The binder covers a patch of phosphoglycolate phosphatase, from an unclassified Candidatus Altiarchaeales archaeon, where helices, strands and connecting loops meet. Hydrophobic side chains lie there among acidic and basic ones. The binder is a nanobody, and both chains are numbered sequentially, without an antibody numbering scheme. All structures and outcomes here are computed predictions, not laboratory measurements.

Target: MKFKAVLFDMDGVLTDSFESCFRGFNFALEHFKKRAISREEYIKNCWGTPVNTDLEMYLGKDARISFASEFYHTNYTRFIEHTKIFPGVVEILNYLKEGGFKTAVVTNTHRKLTLKILEKFNLINYFDAVFGGDDVSEGKPAPEIVLKACEELGVLPKDAVMVGDTDSDMKAGRIAGCFTIGAGVKGDVKIENLIELKKYLS

Starting design: EVQLQASGGGLVQPGGSLRLSCAASGIILSKVKVSWYRQAPGKQREVVATIFRNGQTSYQDSVEGRFTISRDMAKNTVYLQMNSLKPEDTAVYFCNALDTRGDRREYWGQGTQVTVSS

Co-folded model of the target and the binder:
Amino acid sequence: MKFKAVLFDMDGVLTDSFESCFRGFNFALEHFKKRAISREEYIKNCWGTPVNTDLEMYLGKDARISFASEFYHTNYTRFIEHTKIFPGVVEILNYLKEGGFKTAVVTNTHRKLTLKILEKFNLINYFDAVFGGDDVSEGKPAPEIVLKACEELGVLPKDAVMVGDTDSDMKAGRIAGCFTIGAGVKGDVKIENLIELKKYLS
Amino acid sequence: EVQLQASGGGLVQPGGSLRLSCAASGIILSKVKVSWYRQAPGKQREVVATIFRNGQTSYQDSVEGRFTISRDMAKNTVYLQMNSLKPEDTAVYFCNALDTRGDRREYWGQGTQVTVSS
Repeated sequence: MKFKAVLFDMDGVLTDSFESCFRGFNFALEHFKKRAISREEYIKNCWGTPVNTDLEMYLGKDARISFASEFYHTNYTRFIEHTKIFPGVVEILNYLKEGGFKTAVVTNTHRKLTLKILEKFNLINYFDAVFGGDDVSEGKPAPEIVLKACEELGVLPKDAVMVGDTDSDMKAGRIAGCFTIGAGVKGDVKIENLIELKKYLS
Repeated sequence: EVQLQASGGGLVQPGGSLRLSCAASGIILSKVKVSWYRQAPGKQREVVATIFRNGQTSYQDSVEGRFTISRDMAKNTVYLQMNSLKPEDTAVYFCNALDTRGDRREYWGQGTQVTVSS
């Protein structure tokens, strides 16, 4: 009841996008002459962290990471067919809109790609603000992107909820001072689907 | 009182251009999110272009590369430059402003008709 804003990660929360991200990442690695990695390795080392950090891990610090990142983002839509909206996303976003909640996307994905994905799935109208990994100097788990979203929405972090599916999301939200709700991971509370958010926002 | 005035619609041939304007009073458009929506006969209203408070823009796939949303701070006006118009762009166009700095407030302008026909 006391919360005024809900901040959402996109990948793994709004969009079921693991396969698109995984294939896009391996496409970039292979373009730059590195061996594709397994799903298990991608989950362990990459999912939930900024793609620049992930690319640096596999391409090396001397590689032109900005060029590799641009390649990844430019070619991501080749794999968009593997992305779907999670069940209940539109319902919860309508609930928040009708309840007068302020909303934002806070994602390690670059802003331009994030906006394109949200537009493709007809989600852009639900969000008062959108922040991508290139809007900050350090992506999640650092709190900067969460703090910027709170500032843009005109809310104190203590009055906002951070919803995410990774430890990076929960750390970013906690350090920023937000209440954290983990979709499949442990935050201040854990949920299995987004409709459960109603229980904590009423 | 907040008022939004959309204008600049009209009849144009395919391939032509129009510039829509959304002028505002009672609200500073550069400090809020502004979107252009359109509604064709028998269809649901859909967003076609958005400019966020921080200046970032987003476009529907069908208009990207052809439409440009922009702001003129001196005139407190948001524009939609529509180039390479197609018959499927025929619709009533509405501007929308969303202010979240206090209580969340949404404002709509009256529509302006755009008709693209040969």

At the start, binder F52 in CDR2 rests against target L115, I124, D128, A129 and V130, and binder K33 hydrogen-bonds to the backbone of target F127. Binder R53, E64 and R104 form salt bridges with target E152, K116 and D128, respectively.

## N54→Q, S58→H and L98→F

Combining N54→Q and S58→H in CDR2 with L98→F in CDR3 is predicted to weaken binding. Originally, N54 has no steady partner, S58 grazes target L115, E119 and I124, and L98 leans on target D128. The variant cannot be placed reliably on the target. All three side chains grow, so crowding is plausible, but no single mutation can be blamed.

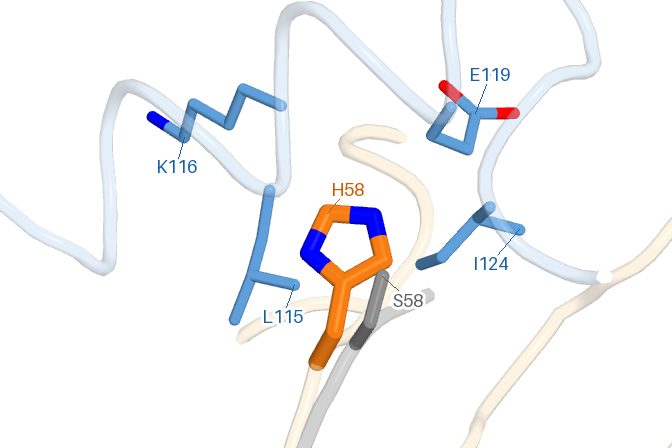
Binder S58→H, with the old side chain in gray, the new one in orange, and target L115, K116, E119 and I124 in blue. Throughout, dashed lines are the polar contacts of just the one model drawn; the text follows the consensus of the predictions, so the two can differ.

## Y59→F

Predicted binding is essentially unchanged by Y59→F in CDR2. Either ring only brushes target E119, which suggests that the tyrosine hydroxyl contributes little. The starting design is kept.

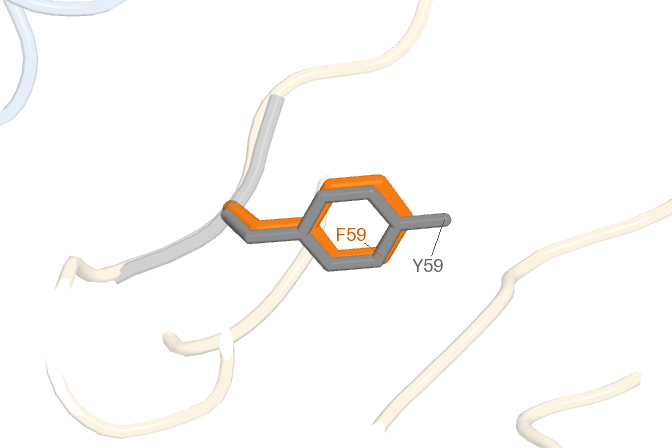
Binder Y59→F, with no target residue near enough to be drawn.

## R101→W

In CDR3, R101→W is predicted to be harmful. The arginine makes only glancing contact with target K102, yet with tryptophan the nanobody has no dependable modelled position. A rigid, bulky ring may suit this charged edge of the site less well than a flexible cation.

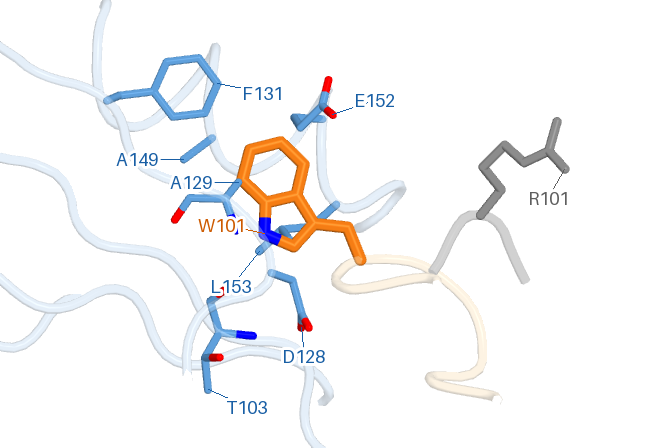
Binder R101→W, overlaid on the earlier pose, near target D128, F131, E152 and L153.

## L98→I

With L98→I in CDR3, predicted affinity is much higher. Leucine lies against target D128, whereas isoleucine has no persistent target contact, so the contacts do not explain the gain. Branching nearer the backbone might help shape the loop or leave the aspartate more room. This variant becomes the best design so far, and I98 is carried forward.

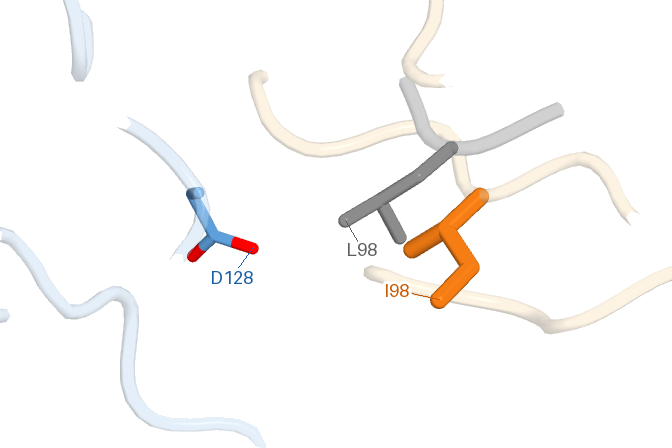
Binder L98→I beside target D128.

## N54→V

The CDR2 mutation N54→V greatly reduces predicted binding. Asparagine lightly touches target F131 and E152, and valine keeps only the touch on E152. Nearby, binder F52 loses its packing against target L115. A branched, nonpolar residue here may distort the loop enough to shift that ring.

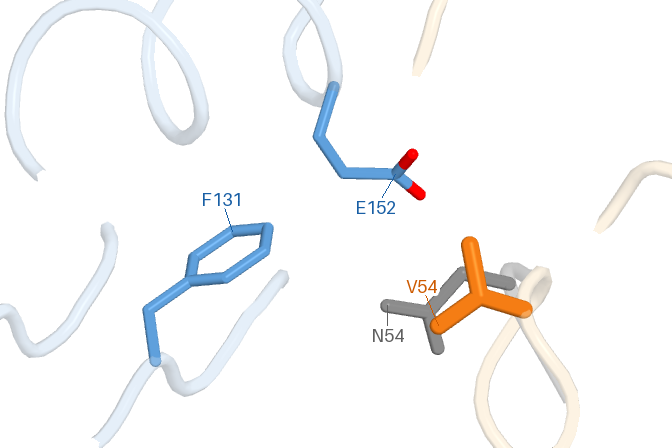
Binder N54→V near target F131 and E152.

## T100→K

Predicted binding is far weaker after T100→K in CDR3. Threonine sits against target D128, and although lysine could in principle pair with that acid, no convincing bound arrangement emerges. The long side chain may not fit, or its charge may be repelled by target K102.

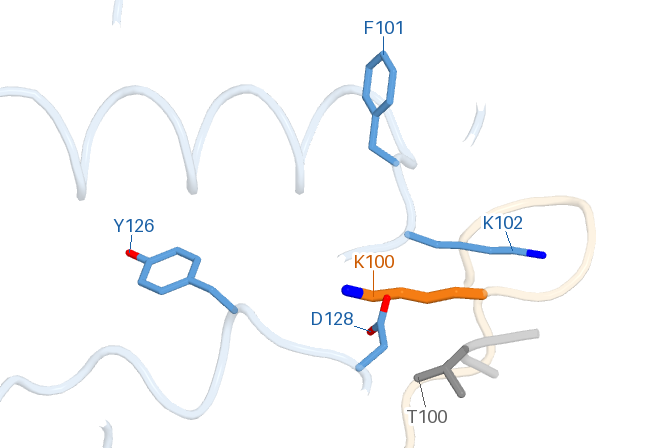
Binder T100→K, overlaid on the earlier pose, among target F101, K102, Y126 and D128.

## S58→R, T100→A and R101→K

Together, S58→R in CDR2 and T100→A and R101→K in CDR3 are predicted to be very harmful. In the best design so far, S58 contacts target I124, T100 contacts target D128, and R101 has no regular partner. The variant's placement is too uncertain to assign new contacts. Forcing a large, charged arginine against hydrophobic I124 is one possible cause, though the mutations are not separated.

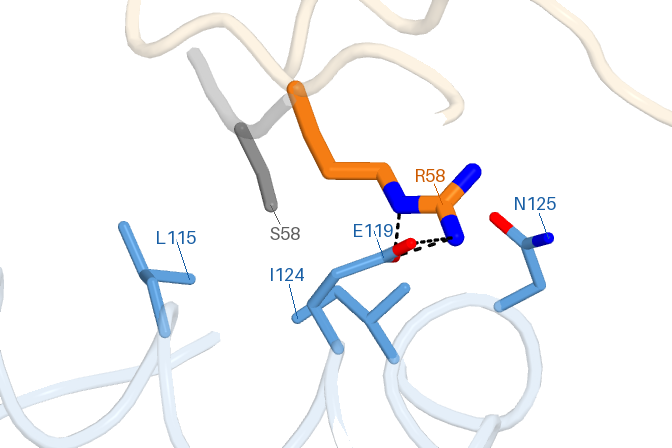
Binder S58→R near target L115, E119, I124 and N125.

## F52→G, Q56→W and S58→E

Changing CDR2 by F52→G, Q56→W and S58→E lowers predicted affinity sharply. Beforehand, F52 covers the target patch around L115 and V130, Q56 lies along target R111, and S58 meets target I124. Afterwards, no trustworthy complex is predicted. Glycine removes the ring, tryptophan adds bulk and glutamate brings charge to a nonpolar neighbour, and any of these could contribute.

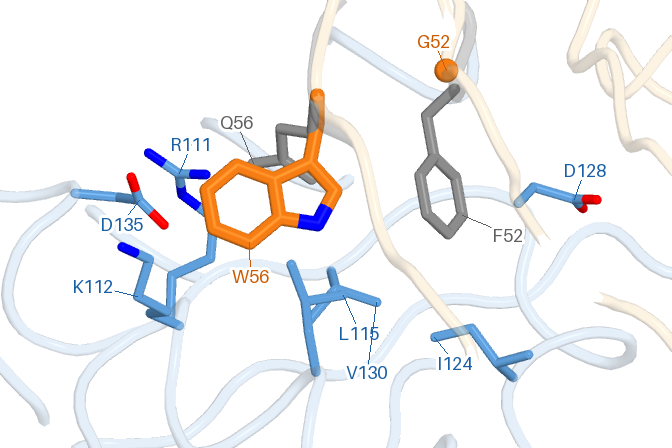
Binder F52→G and Q56→W, overlaid on the earlier pose, with target R111, L115, I124 and V130.

## K33→L, F52→L and Q56→R

The variant with K33→L in CDR1 and F52→L and Q56→R in CDR2 has much weaker predicted binding. Its position on the target is unresolved, leaving only the old contacts as a guide. Leucine cannot reproduce the K33 side chain's hydrogen bond to the backbone of target F127, and it offers the hydrophobic patch less surface than F52. Arginine at binder position 56 would also face a like charge in target R111. Their shares in the loss are unknown.

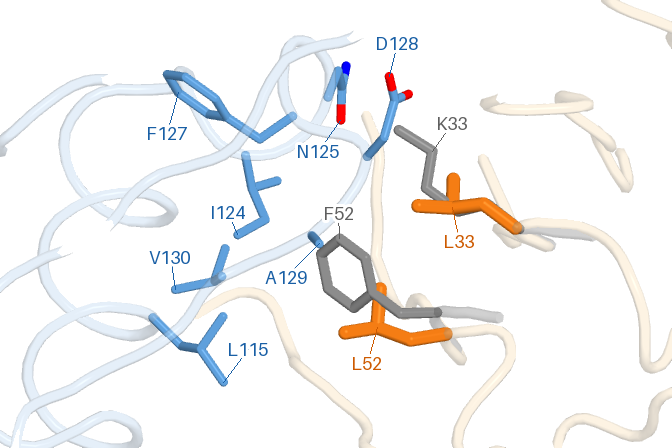
Binder F52→L and K33→L, overlaid on the earlier pose, with target L115, I124, F127 and D128.

## N54→D, T100→A and R105→K

Predicted binding is improved by N54→D in CDR2 together with T100→A and R105→K in CDR3. Where N54 only skimmed target F131 and E152, D54 forms a salt bridge with target R111. A100 keeps threonine's contact with target D128 and adds a hydrogen bond from its backbone to target K102, while the neighbouring binder R101 now engages the target too. Neither residue at binder position 105 makes a lasting contact.

The new charge pair and a more closely seated CDR3 are both plausible reasons, but neither is isolated. All three mutations join I98 in the best design so far.

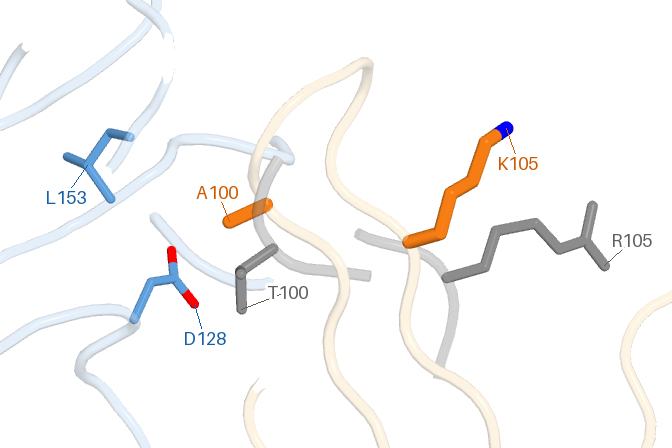
Binder T100→A and R105→K, with target D128 and L153.

## R101→G

R101→G in CDR3 is predicted to weaken binding greatly. In the best design so far, R101 hydrogen-bonds through its backbone to target K102 and through its side chain to the backbone of target E151 and E152. Glycine retains just a faint contact with K102, and binder A100 loses its own bond to that lysine. Binder R53 gains a hydrogen bond to the backbone of target E152, apparently too little to compensate. The arginine probably anchors a loop that glycine leaves more mobile.

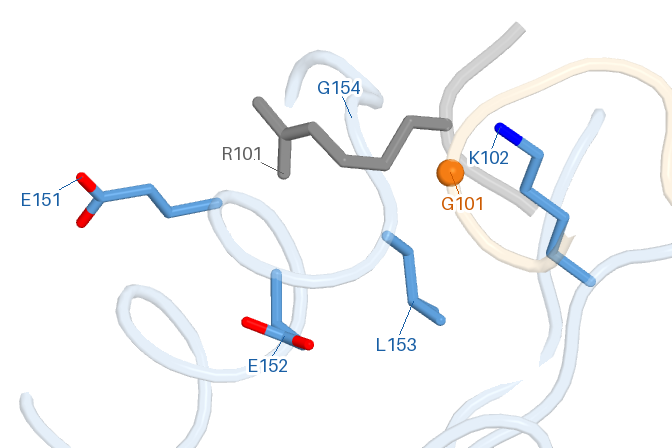
Binder R101→G near target K102, E151, E152, L153 and G154.

## F52→Y

Predicted affinity is lower with F52→Y in CDR2. Phenylalanine contacts target L115, I124, D128, A129 and V130, but tyrosine holds on to L115 alone. The added hydroxyl needs both space and a polar partner, and likely keeps the ring from settling into this largely nonpolar spot.

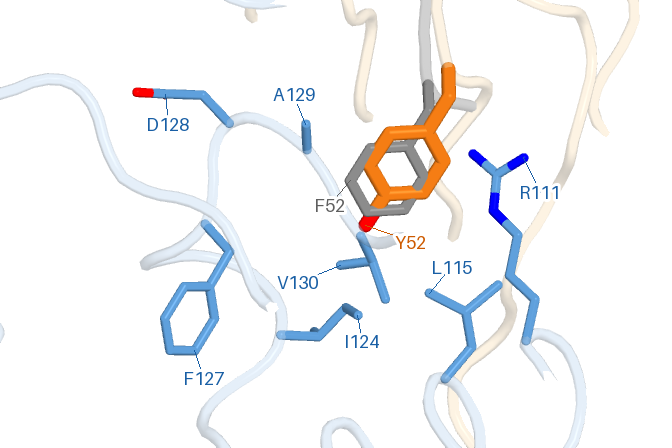
Binder F52→Y among target L115, I124, D128, A129 and V130.

## E106→G

The CDR3 mutation E106→G is predicted to be highly damaging to binding. Glutamate only just reaches target K97, and the glycine variant has no well-defined docking position. So marginal a contact hardly explains the loss, which may instead reflect a looser CDR3.

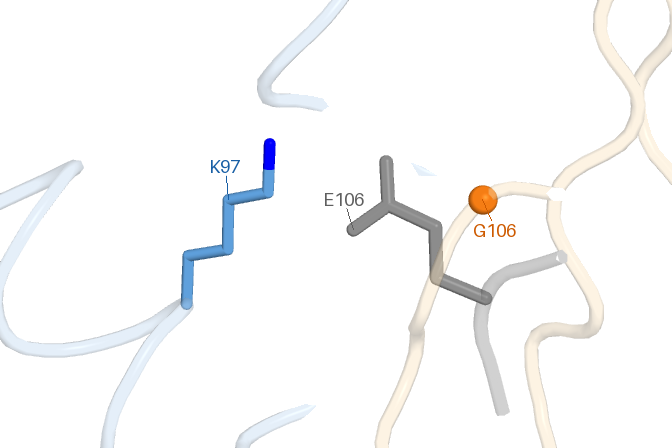
Binder E106→G beside target K97.

## F52→L

On its own, F52→L in CDR2 leaves predicted binding severely reduced. The ring's broad contact with target L115, I124 and D128 through V130 gives way to an uncertain placement of the whole nanobody. Hydrophobicity alone seems insufficient, and this mutation could have been enough to undermine the earlier variant that also carried K33→L and Q56→R.

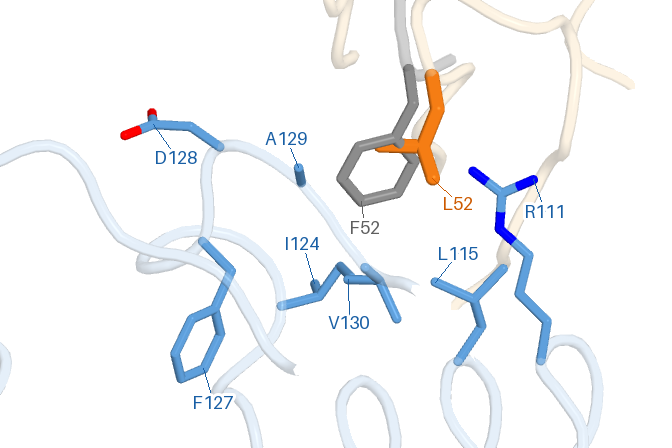
Binder F52→L among target L115, I124, D128, A129 and V130.

## F52→V

Predicted binding is much weaker with F52→V at the same CDR2 position, and again no reliable complex is modelled. Valine is shorter still than leucine and presumably cannot bridge target L115, I124 and V130 as the flat ring does.

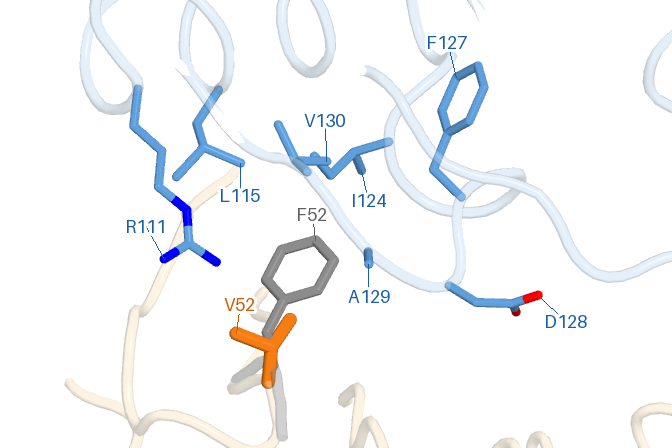
Binder F52→V, overlaid on the earlier pose, with target L115, I124, A129 and V130.

## The final design

The best design overall carries N54→D, L98→I, T100→A and R105→K. Its predicted binding is far stronger than that of the starting design, and the modelled interface is of moderate confidence.

Final design: EVQLQASGGGLVQPGGSLRLSCAASGIILSKVKVSWYRQAPGKQREVVATIFRDGQTSYQDSVEGRFTISRDMAKNTVYLQMNSLKPEDTAVYFCNAIDARGDRKEYWGQGTQVTVSS

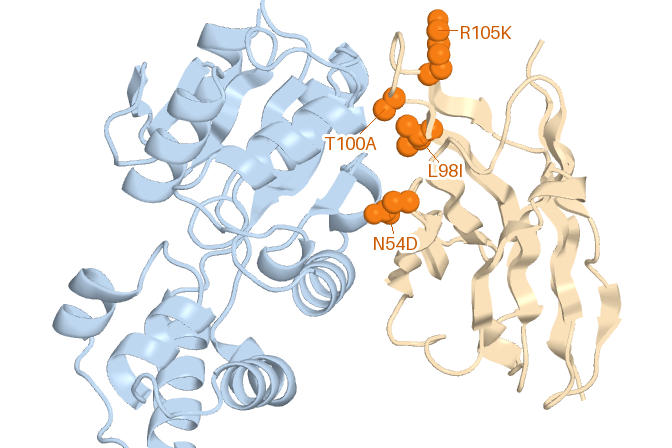
The final complex, with the target in pale blue, the binder in pale orange and the side chains changed from the start as orange spheres.

The predictions favor phenylalanine at binder position 52, spread over target L115, I124 and D128 through V130. Around it they favor complementary charges: acidic binder D54 and E64 opposite target R111 and K116, and basic binder R53 and R104 opposite target E152 and D128. Binder K33 supplies a hydrogen bond to target F127, and binder Q56 lies against target R111 and L115. These surrounding roles rest on modelled contacts, as none is tested alone.

In CDR3, the predictions favor isoleucine at 98, a small residue at 100, arginine at 101 and the retained glutamate at 106, with the backbone of binder residues 100 to 102 hydrogen-bonded to target K102. They argue against tyrosine or smaller aliphatic residues at binder position 52, valine at 54, lysine at 100, tryptophan at 101, and glycine at either 101 or 106.